# Side chains at a nanobody interface with a LysR family regulator

The target, a bacterial LysR family transcriptional regulator or a portion of one: MKIIQLEYFLAIVKYNSFTKAAQFLHISQPSLTATIKKMEADLGYDLFTRSTKDIKITEKGIQFYRYASELVQQYRSTMEKMYDLSVTSEPRIKIGTLESTNQWIANLIRKHHSDYPEQQYRSTMEKMYD

The starting nanobody, numbered sequentially and not by an antibody scheme: QVQLQESGGGLVQAGGSLRLSCAASGSISSRTILGWYRQAPGKLRELVAAIIPGDRTVYADSVKGRFTISRDNAKNTVYLQMNSLKAEDTAVYYCNAFEYTFDGISDYWGQGTQVTVSS

The two are predicted to dock like this:
Amino acid sequence: MKIIQLEYFLAIVKYNSFTKAAQFLHISQPSLTATIKKMEADLGYDLFTRSTKDIKITEKGIQFYRYASELVQQYRSTMEKMYDLSVTSEPRIKIGTLESTNQWIANLIRKHHSDYPEQQYRSTMEKMYD
Amino acid sequence: QVQLQESGGGLVQAGGSLRLSCAASGSISSRTILGWYRQAPGKLRELVAAIIPGDRTVYADSVKGRFTISRDNAKNTVYLQMNSLKAEDTAVYYCNAFEYTFDGISDYWGQGTQVTVSS
């Protein structure tokens, strides 16, 4: 289970729509659906109903939502603290956002300085520690 | 700070009904999940019923068809109508308001109200 998969799940709950969540996340709706199905297979239970046209969060999905929210929030807080160590002593880390103006990501980075795409994070840190 | 206060618990005969109320102090956002949980002695706290964004409802299998969760936004109150009560419904019932945002988590619980179902 990767943190990005939890963020995908949280977006579906926020927008109450796979389509709207996929648009917000800038991924295809089929990719989002495949991610949720993989999570459910790994967990051994459904997060959303299977047998209706009106997809709805399950009872276990609500309990999962509480845990996923806590984990993602702790991840973001921890990442912010780790970056604050660098900014406080020496401004060597450049925190980037997608140039394509992903407004959700850009707003989050500006507000908290702690959450950016894993690819950008890894690339930045790899350059720093080569 | 949001405070939640439950009322309506008590002793009731099996087959009877109770209506639990949860009054909230302060504003509850449209993104908040409102729920009732219960905890019997020696057991883990479990979800009973929830209202999720869009006013849709979710129920534990053990209470489907017997319990109904509802809300009155004007009174800032959440209800749990409990019908056809069984001995296994005996527990402390807790009202919960849970919201996740990028600014943080809001997780508010009431003190609980005892429901006891006699045979």
């Amino acid at each position: 289970m990767k943190i990005i998969q939890l963020e995908y799940f949280l977006a579906i709950v926020k927008y109450n729509s796979f389509t709207k969540a996929a648009q917000f996340l800038h991924i295809s709706q089929p990719s989002l659906t495949a991610t949720i199905k993989k999570m459910e297979a790994d967990l051994g239970y459904d997060l959303f109903t299977r047998s209706t046209k009106d997809i709805k969060i399950t009872e276990k999905g609500i309990q999962f939502y509480r845990y996923a929210s806590e984990l993602v929030q702790q991840y973001r807080s921890t990442m912010e603290k780790m970056y604050d160590l660098s900014v406080t002593s020496e401004p060597r880390i450049k925190i980037g956002t997608l140039e394509s103006t992903n407004q959700w990501i850009a707003n989050l980075i500006r507000k908290h300085h702690s959450d950016y795409p894993e690819q950008q994070y890894r690339s930045t840190m790899e350059k720093m520690y080569d | 700070q949001v405070q939640l206060q439950e009322s309506g618990g008590g002793l009731v005969q099996a087959g009877g009904s109770l209506r639990l109320s949860c009054a909230a102090s302060g504003s509850i956002s449209s993104r908040t999940i409102l729920g009732w949980y219960r905890q019997a002695p020696g057991k883990l706290r479990e979800l009973v019923a929830a209202i999720i964004p869009g006013d849709r409802t979710v129920y534990a299998d053990s209470v489907k068809g017997r319990f109904t969760i509802s809300r009155d936004n004007a009174k800032n109150t959440v209800y749990l109508q409990m019908n056809s009560l069984k001995a296994e419904d005996t527990a402390v019932y807790y009202c919960n308001a849970f919201e996740y945002t990028f600014d943080g988590i809001s997780d508010y619980w009431g003190q609980g109200t005892q429901v006891t179902v006699s045979s």

The site was largely a helical face of the target, running from Glu59 and Ile62 through Tyr65, Arg66, Ser69 and Glu70 to Gln73. Beside it lay the target's Leu10, Asn16 in a loop, and Lys56 and Ile57 in a strand. The nanobody's CDR2 and framework covered the Ile62 end, CDR1 touched Tyr65, and CDR3 extended toward Gln73.

All structures and effects on binding described here were computed, not measured. Each step altered the template, meaning the best design up to that point, and was judged against it.

## 1. Asparagine 96 to glutamate

According to the prediction, this variant bound far worse than the template. Asn96, in CDR3, had hydrogen-bonded to the target's Arg66. Glutamate might seem a natural partner for arginine, but the variant could not be placed reliably on the target. Perhaps it was too long, or its charge was unwelcome where the binder's Asp107 already paired with Arg66. Asn96 stayed.

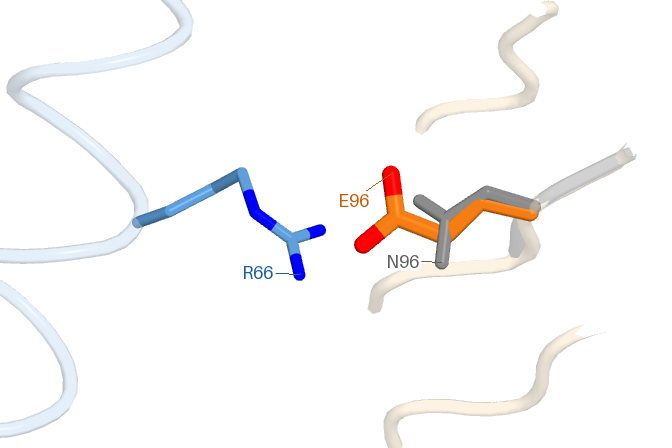
Asparagine 96 to glutamate near Arg66, overlaid on the earlier pose, with the old side chain gray, the new one orange and target residues blue. Throughout, dashed lines are the polar contacts of just the one model drawn; the description keeps to bonds found in a majority of the models.

## 2. Isoleucine 33 to leucine and isoleucine 105 to lysine

The predicted effect on binding was a large reduction. In CDR1, Leu33 kept the contact with the target's Tyr65 and added Ile62. In CDR3, Lys105 formed a salt bridge with the target's Glu70 but gave up isoleucine's packing against Ser69 and Gln73. The binder's Thr57 also lost its backbone hydrogen bond to the target's Lys56. An exposed ion pair may have been poor compensation, although neither substitution was tested alone. Both were discarded.

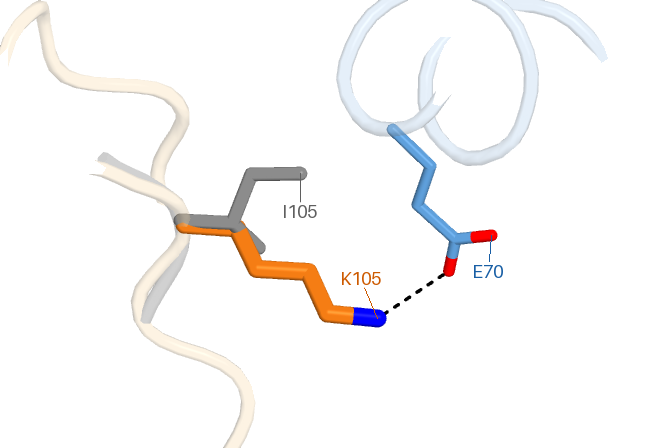
Isoleucine 105 to lysine beside the target's Glu70, with the old binder overlaid on the new pose.

## 3. Aspartate 107 to leucine

Here the substitution sharply lowered predicted binding, and no credible complex emerged. Asp107, in CDR3, had formed a salt bridge with the target's Arg66 while lying near the like-charged Glu70. Leucine removed both attraction and repulsion, so the result suggested that the salt bridge mattered more. Aspartate was retained.

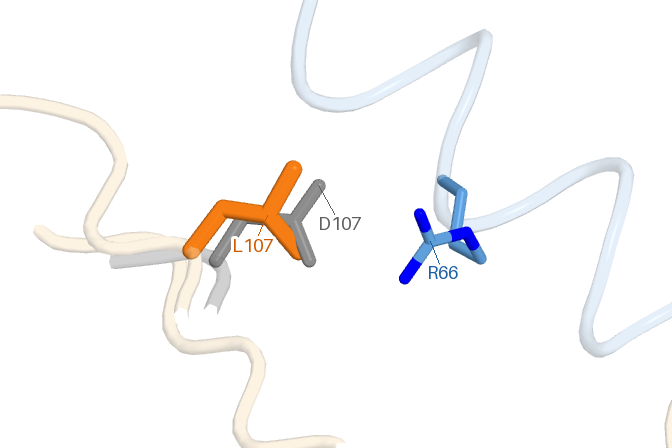
Aspartate 107 to leucine beside the target's Arg66.

## 4. Phenylalanine 98 to tyrosine and aspartate 103 to glutamate

Our calculations indicated that this CDR3 pair favored complex formation. Like phenylalanine, Tyr98 rested against the target's Tyr65 and Arg66, but it also hydrogen-bonded to Ser69 and the backbone of Arg66. Position 103 made no lasting contact before or after. Tyrosine's added hydroxyl was therefore the likelier cause, though it was not isolated. Both substitutions entered the template.

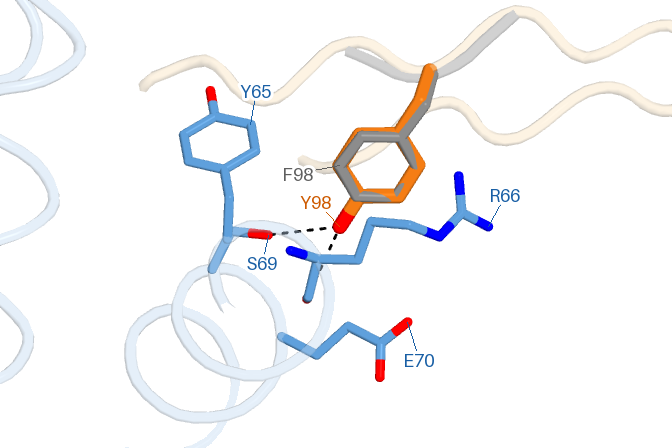
Phenylalanine 98 to tyrosine among the target's Tyr65, Arg66, Ser69 and Glu70, with the old binder overlaid on the new pose.

## 5. Threonine 101 to isoleucine and isoleucine 105 to arginine

Following these CDR3 substitutions, the complex was predicted to be much less stable, with no dependable binding arrangement. Thr101 had only grazed the target's Gln73 and Tyr129, whereas Ile105 had lain against Ser69, Glu70 and Gln73. As in step 2, a long positive side chain had replaced a compact hydrophobic one. That hinted at a preference at position 105, but Ile101 could have contributed. Neither was kept.

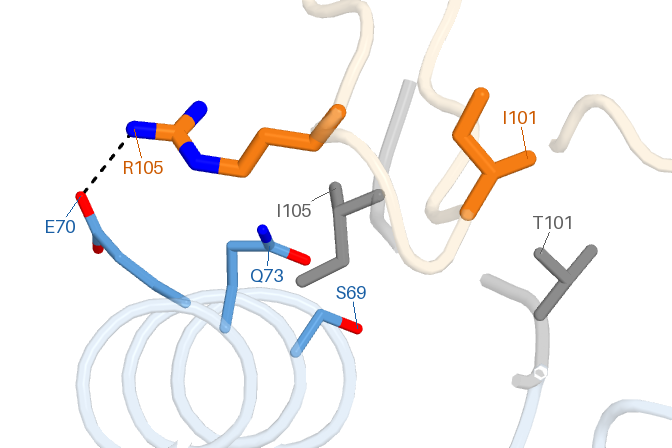
Isoleucine 105 to arginine and threonine 101 to isoleucine, with the target's Ser69, Glu70 and Gln73.

## 6. Phenylalanine 102 to tyrosine and glycine 104 to proline

Predicted affinity fell steeply. In this template, Phe102 of CDR3 had contacted the target's Arg76, Glu126 and Tyr129, with a backbone hydrogen bond to Arg76. Tyr102 kept only the packing against Arg76. Pro104, like glycine, merely brushed the target's Gln73.

Elsewhere, the binder's Tyr100 lost the target's Tyr129 while gaining a backbone hydrogen bond to Tyr65, and the binder's Asp61 approached the like-charged Glu59. Proline restricts the backbone and may have reshaped the loop, but the two effects could not be separated. The template was unchanged.

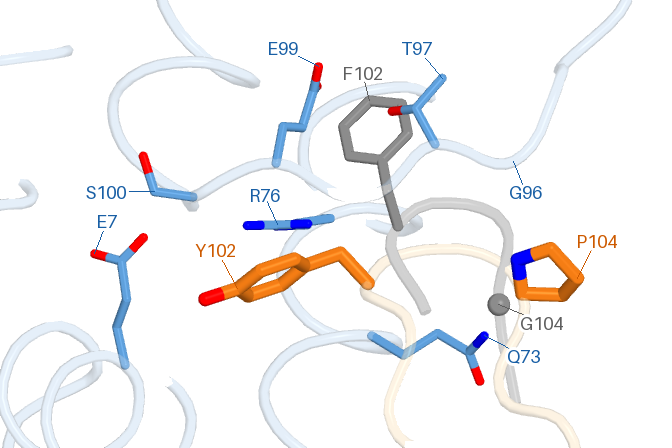
Phenylalanine 102 to tyrosine and glycine 104 to proline, with target residues including Gln73 and Arg76.

## 7. Isoleucine 52 to leucine

This variant was predicted to bind better than the template. Both side chains, in CDR2, nestled against the target's Ile57 and Ile62, and the binder's Tyr100 actually lost its hydrogen bond to Tyr129, so the contacts did not explain the gain. Leucine branches farther from the backbone and may have fitted this hydrophobic patch more comfortably. Leu52 was carried forward.

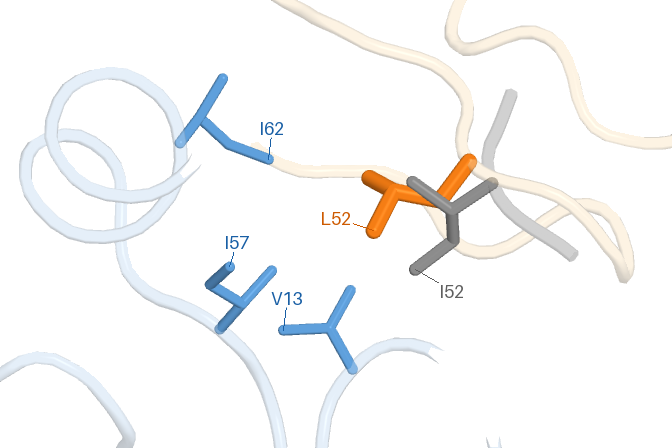
Isoleucine 52 to leucine against the target's Val13, Ile57 and Ile62.

## 8. Phenylalanine 102 to proline

The computed effect on binding was essentially neutral. In the updated template, Phe102 only skimmed the target's Gln73, and proline similarly skimmed Arg76. Near the target's Glu59, the binder's Val58 gained a contact and its Glu46 was no longer close enough to clash in charge. The aromatic ring appeared dispensable, but proline offered no advantage and was not adopted.

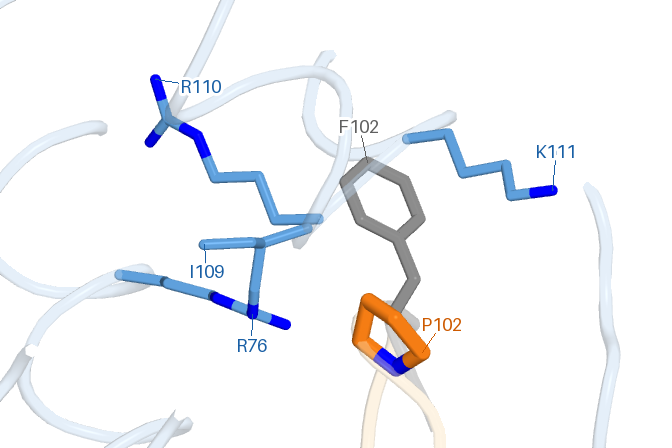
Phenylalanine 102 to proline near the target's Arg76, with the old binder overlaid on the new pose.

## 9. Threonine 32 to serine and phenylalanine 102 to proline

Here the pair kept predicted binding about steady. Position 32, in CDR1, had no consistent target contact with either side chain. Pro102 this time made a backbone hydrogen bond to the target's Arg76, yet the extra bond brought no clear benefit. The template stood.

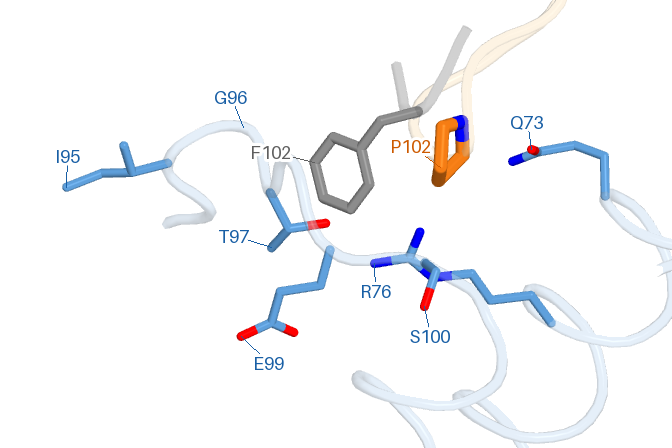
Phenylalanine 102 to proline, with target residues including Gln73 and Arg76.

## 10. Arginine 56 to methionine and valine 58 to arginine

Our calculations indicated that these CDR2 substitutions strongly disfavored complex formation. The binder's Arg56 had rested on and hydrogen-bonded to the target's Asn16, whereas methionine lay against the target's Lys56 instead. Arg58 kept valine's contact with Ile62 and also reached the target's Lys56 and the backbone of its Ile57. The binder's Ala60 lost contact with Glu59.

Losing the Asn16 bond, or bringing a positive charge near a lysine, could have outweighed the new contacts. Both substitutions were dropped.

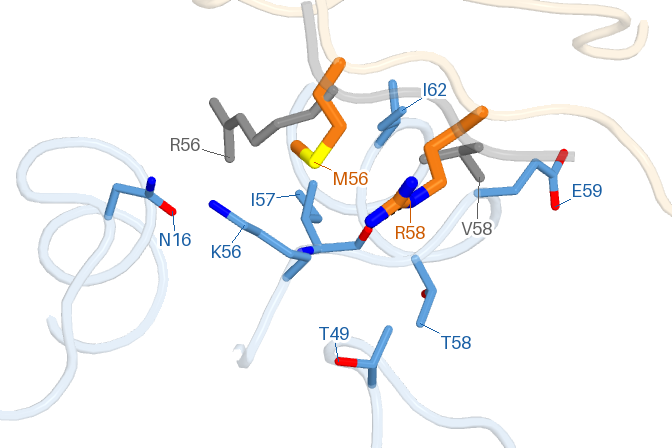
Valine 58 to arginine and arginine 56 to methionine, with target residues including Asn16, Lys56, Ile57 and Ile62.

## 11. Arginine 56 to tyrosine and tyrosine 100 to leucine

Following this pair, the modelled complex was less stable. Tyr56 also left the target's Asn16, contacting its Lys56 and hydrogen-bonding to the backbone of Ile57. In CDR3, Leu100 preserved tyrosine's packing against the target's Leu10 and Ser69, but nearby Tyr98 lost its hydrogen bond to Ser69. Either lost bond might have mattered, and neither substitution was retained.

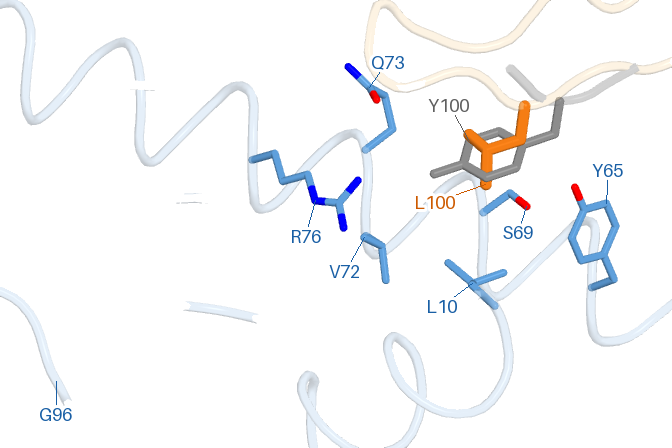
Tyrosine 100 to leucine, with target residues including Leu10, Tyr65 and Ser69.

## 12. Valine 58 to glutamate and asparagine 96 to glutamate

Predicted affinity dropped greatly, and the nanobody found no convincing position. Val58 had packed against the target's Ile62, and Asn96 had hydrogen-bonded to Arg66. A negative charge near the target's Ile62 and Glu59 was plausibly unfavorable. However, Glu96 alone had produced a similar result in step 1, so little could be concluded about Glu58. Both were set aside.

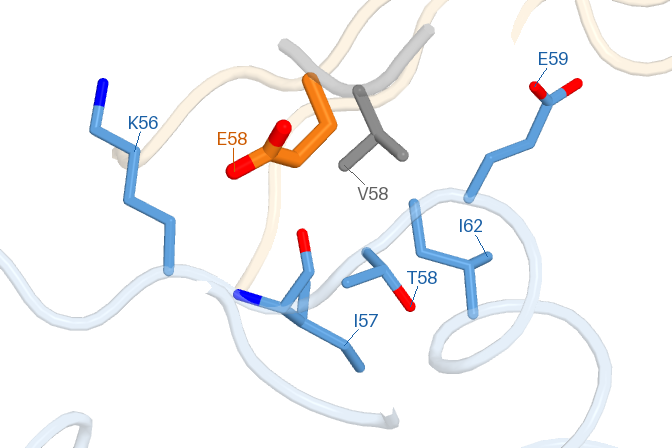
Valine 58 to glutamate, with target residues including Glu59 and Ile62.

## 13. Threonine 32 to serine

According to the prediction, this variant bound about as well as the template. Neither side chain engaged the target steadily, so removing a methyl group presumably changed little, in agreement with step 9. Thr32 remained.

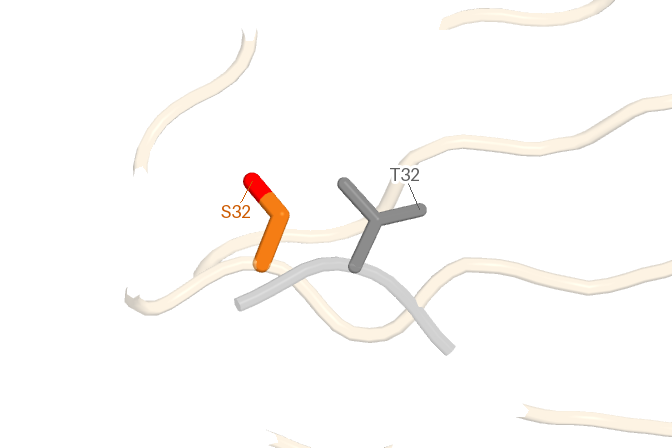
Threonine 32 to serine, with no target residue near enough to be drawn.

## 14. Tyrosine 98 to phenylalanine and glycine 104 to serine

The predicted effect on binding was a reduction. Phe98 lay against the target's Tyr65, Arg66 and Ser69 but lacked tyrosine's hydrogen bonds. Ser104, like glycine, hardly touched Gln73. Gains elsewhere, including a backbone hydrogen bond from the binder's Glu103 to the target's Gln73, did not compensate. With step 4, this supported a role for the hydroxyl, although Ser104 might have shared responsibility. Tyr98 and Gly104 stayed.

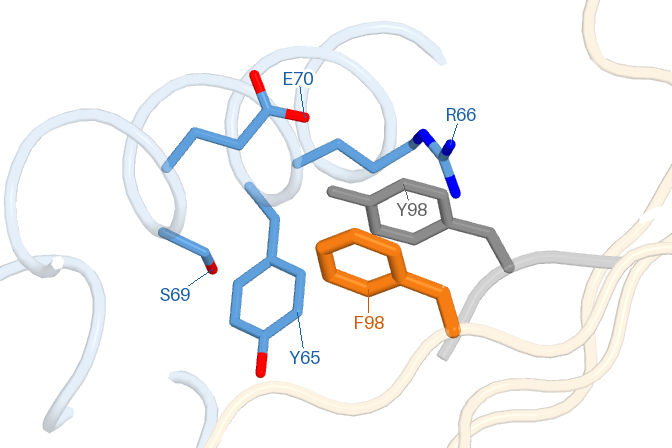
Tyrosine 98 to phenylalanine among the target's Tyr65, Arg66, Ser69 and Glu70.

## 15. Asparagine 96 to tyrosine and tyrosine 100 to leucine

Here the pair lowered computed binding severely, leaving no trustworthy model of the complex. Asn96 had bonded to the target's Arg66, and Tyr100 had covered Leu10 and Ser69. Because Leu100 had still allowed docking in step 11, the bulky Tyr96 was the stronger suspect. Both substitutions were rejected.

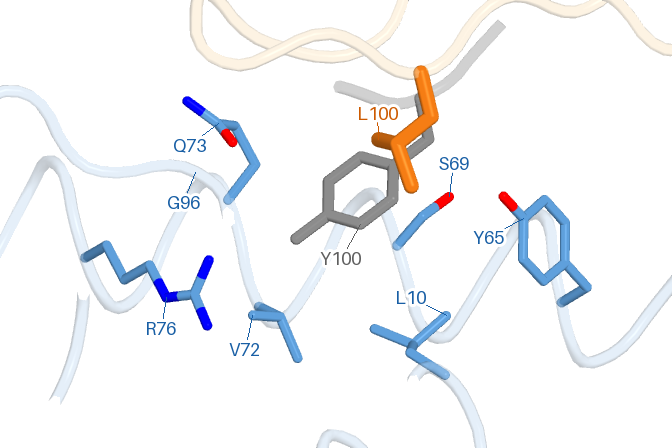
Tyrosine 100 to leucine, overlaid on the earlier pose, with target residues including Leu10 and Ser69.

## 16. Phenylalanine 102 to serine

Our calculations indicated that this substitution was roughly neutral toward complex formation. Instead of grazing the target's Gln73, Ser102 contacted its Gly96 and Thr97, with a backbone hydrogen bond to the latter. Shifting partners without a change in outcome again suggested a peripheral position. Phe102 was kept.

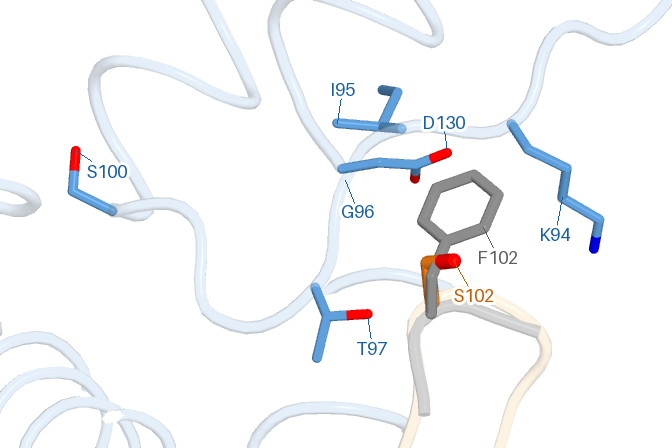
Phenylalanine 102 to serine, with target residues including Gly96 and Thr97.

## The resulting design

The best design came from step 7 and carried Leu52, Tyr98 and Glu103. It was predicted to bind better than the starting nanobody, with moderate confidence in the modelled interface.

Its sequence: QVQLQESGGGLVQAGGSLRLSCAASGSISSRTILGWYRQAPGKLRELVAAILPGDRTVYADSVKGRFTISRDNAKNTVYLQMNSLKAEDTAVYYCNAYEYTFEGISDYWGQGTQVTVSS

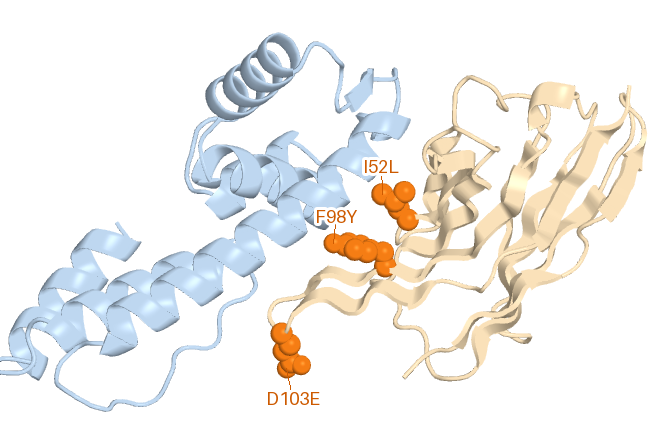
The whole final complex, with the target pale blue, the binder pale orange and side chains that differ from the start as orange spheres.

## What the predictions favored

The clearest preferences surrounded the target's Arg66. The predictions favored a small neutral hydrogen-bonding residue, asparagine, at binder position 96 and a negative charge, aspartate, at 107. Tyrosine appeared best at 98, probably because it combined aromatic packing with hydrogen bonds to Ser69 and the Arg66 backbone.

On either side, the preferred binder residues were hydrophobic: Leu52 and Val58 against the target's Ile62, Ile33 against Tyr65, Tyr100 against Leu10, and Ile105 along Ser69, Glu70 and Gln73. The binder's Arg56 supplied a polar link to Asn16. Of these, only position 52 was varied alone, so the other preferences were tentative. Binder positions 32 and 102 tolerated change without benefit.

The predictions argued against enlarging Asn96 or removing the charge of Asp107. Less firmly, they discouraged charged side chains at binder positions 58 and 105, and replacing Arg56 or Gly104. New contacts alone did not signal improvement, and the substitutions that advanced the design were all conservative ones.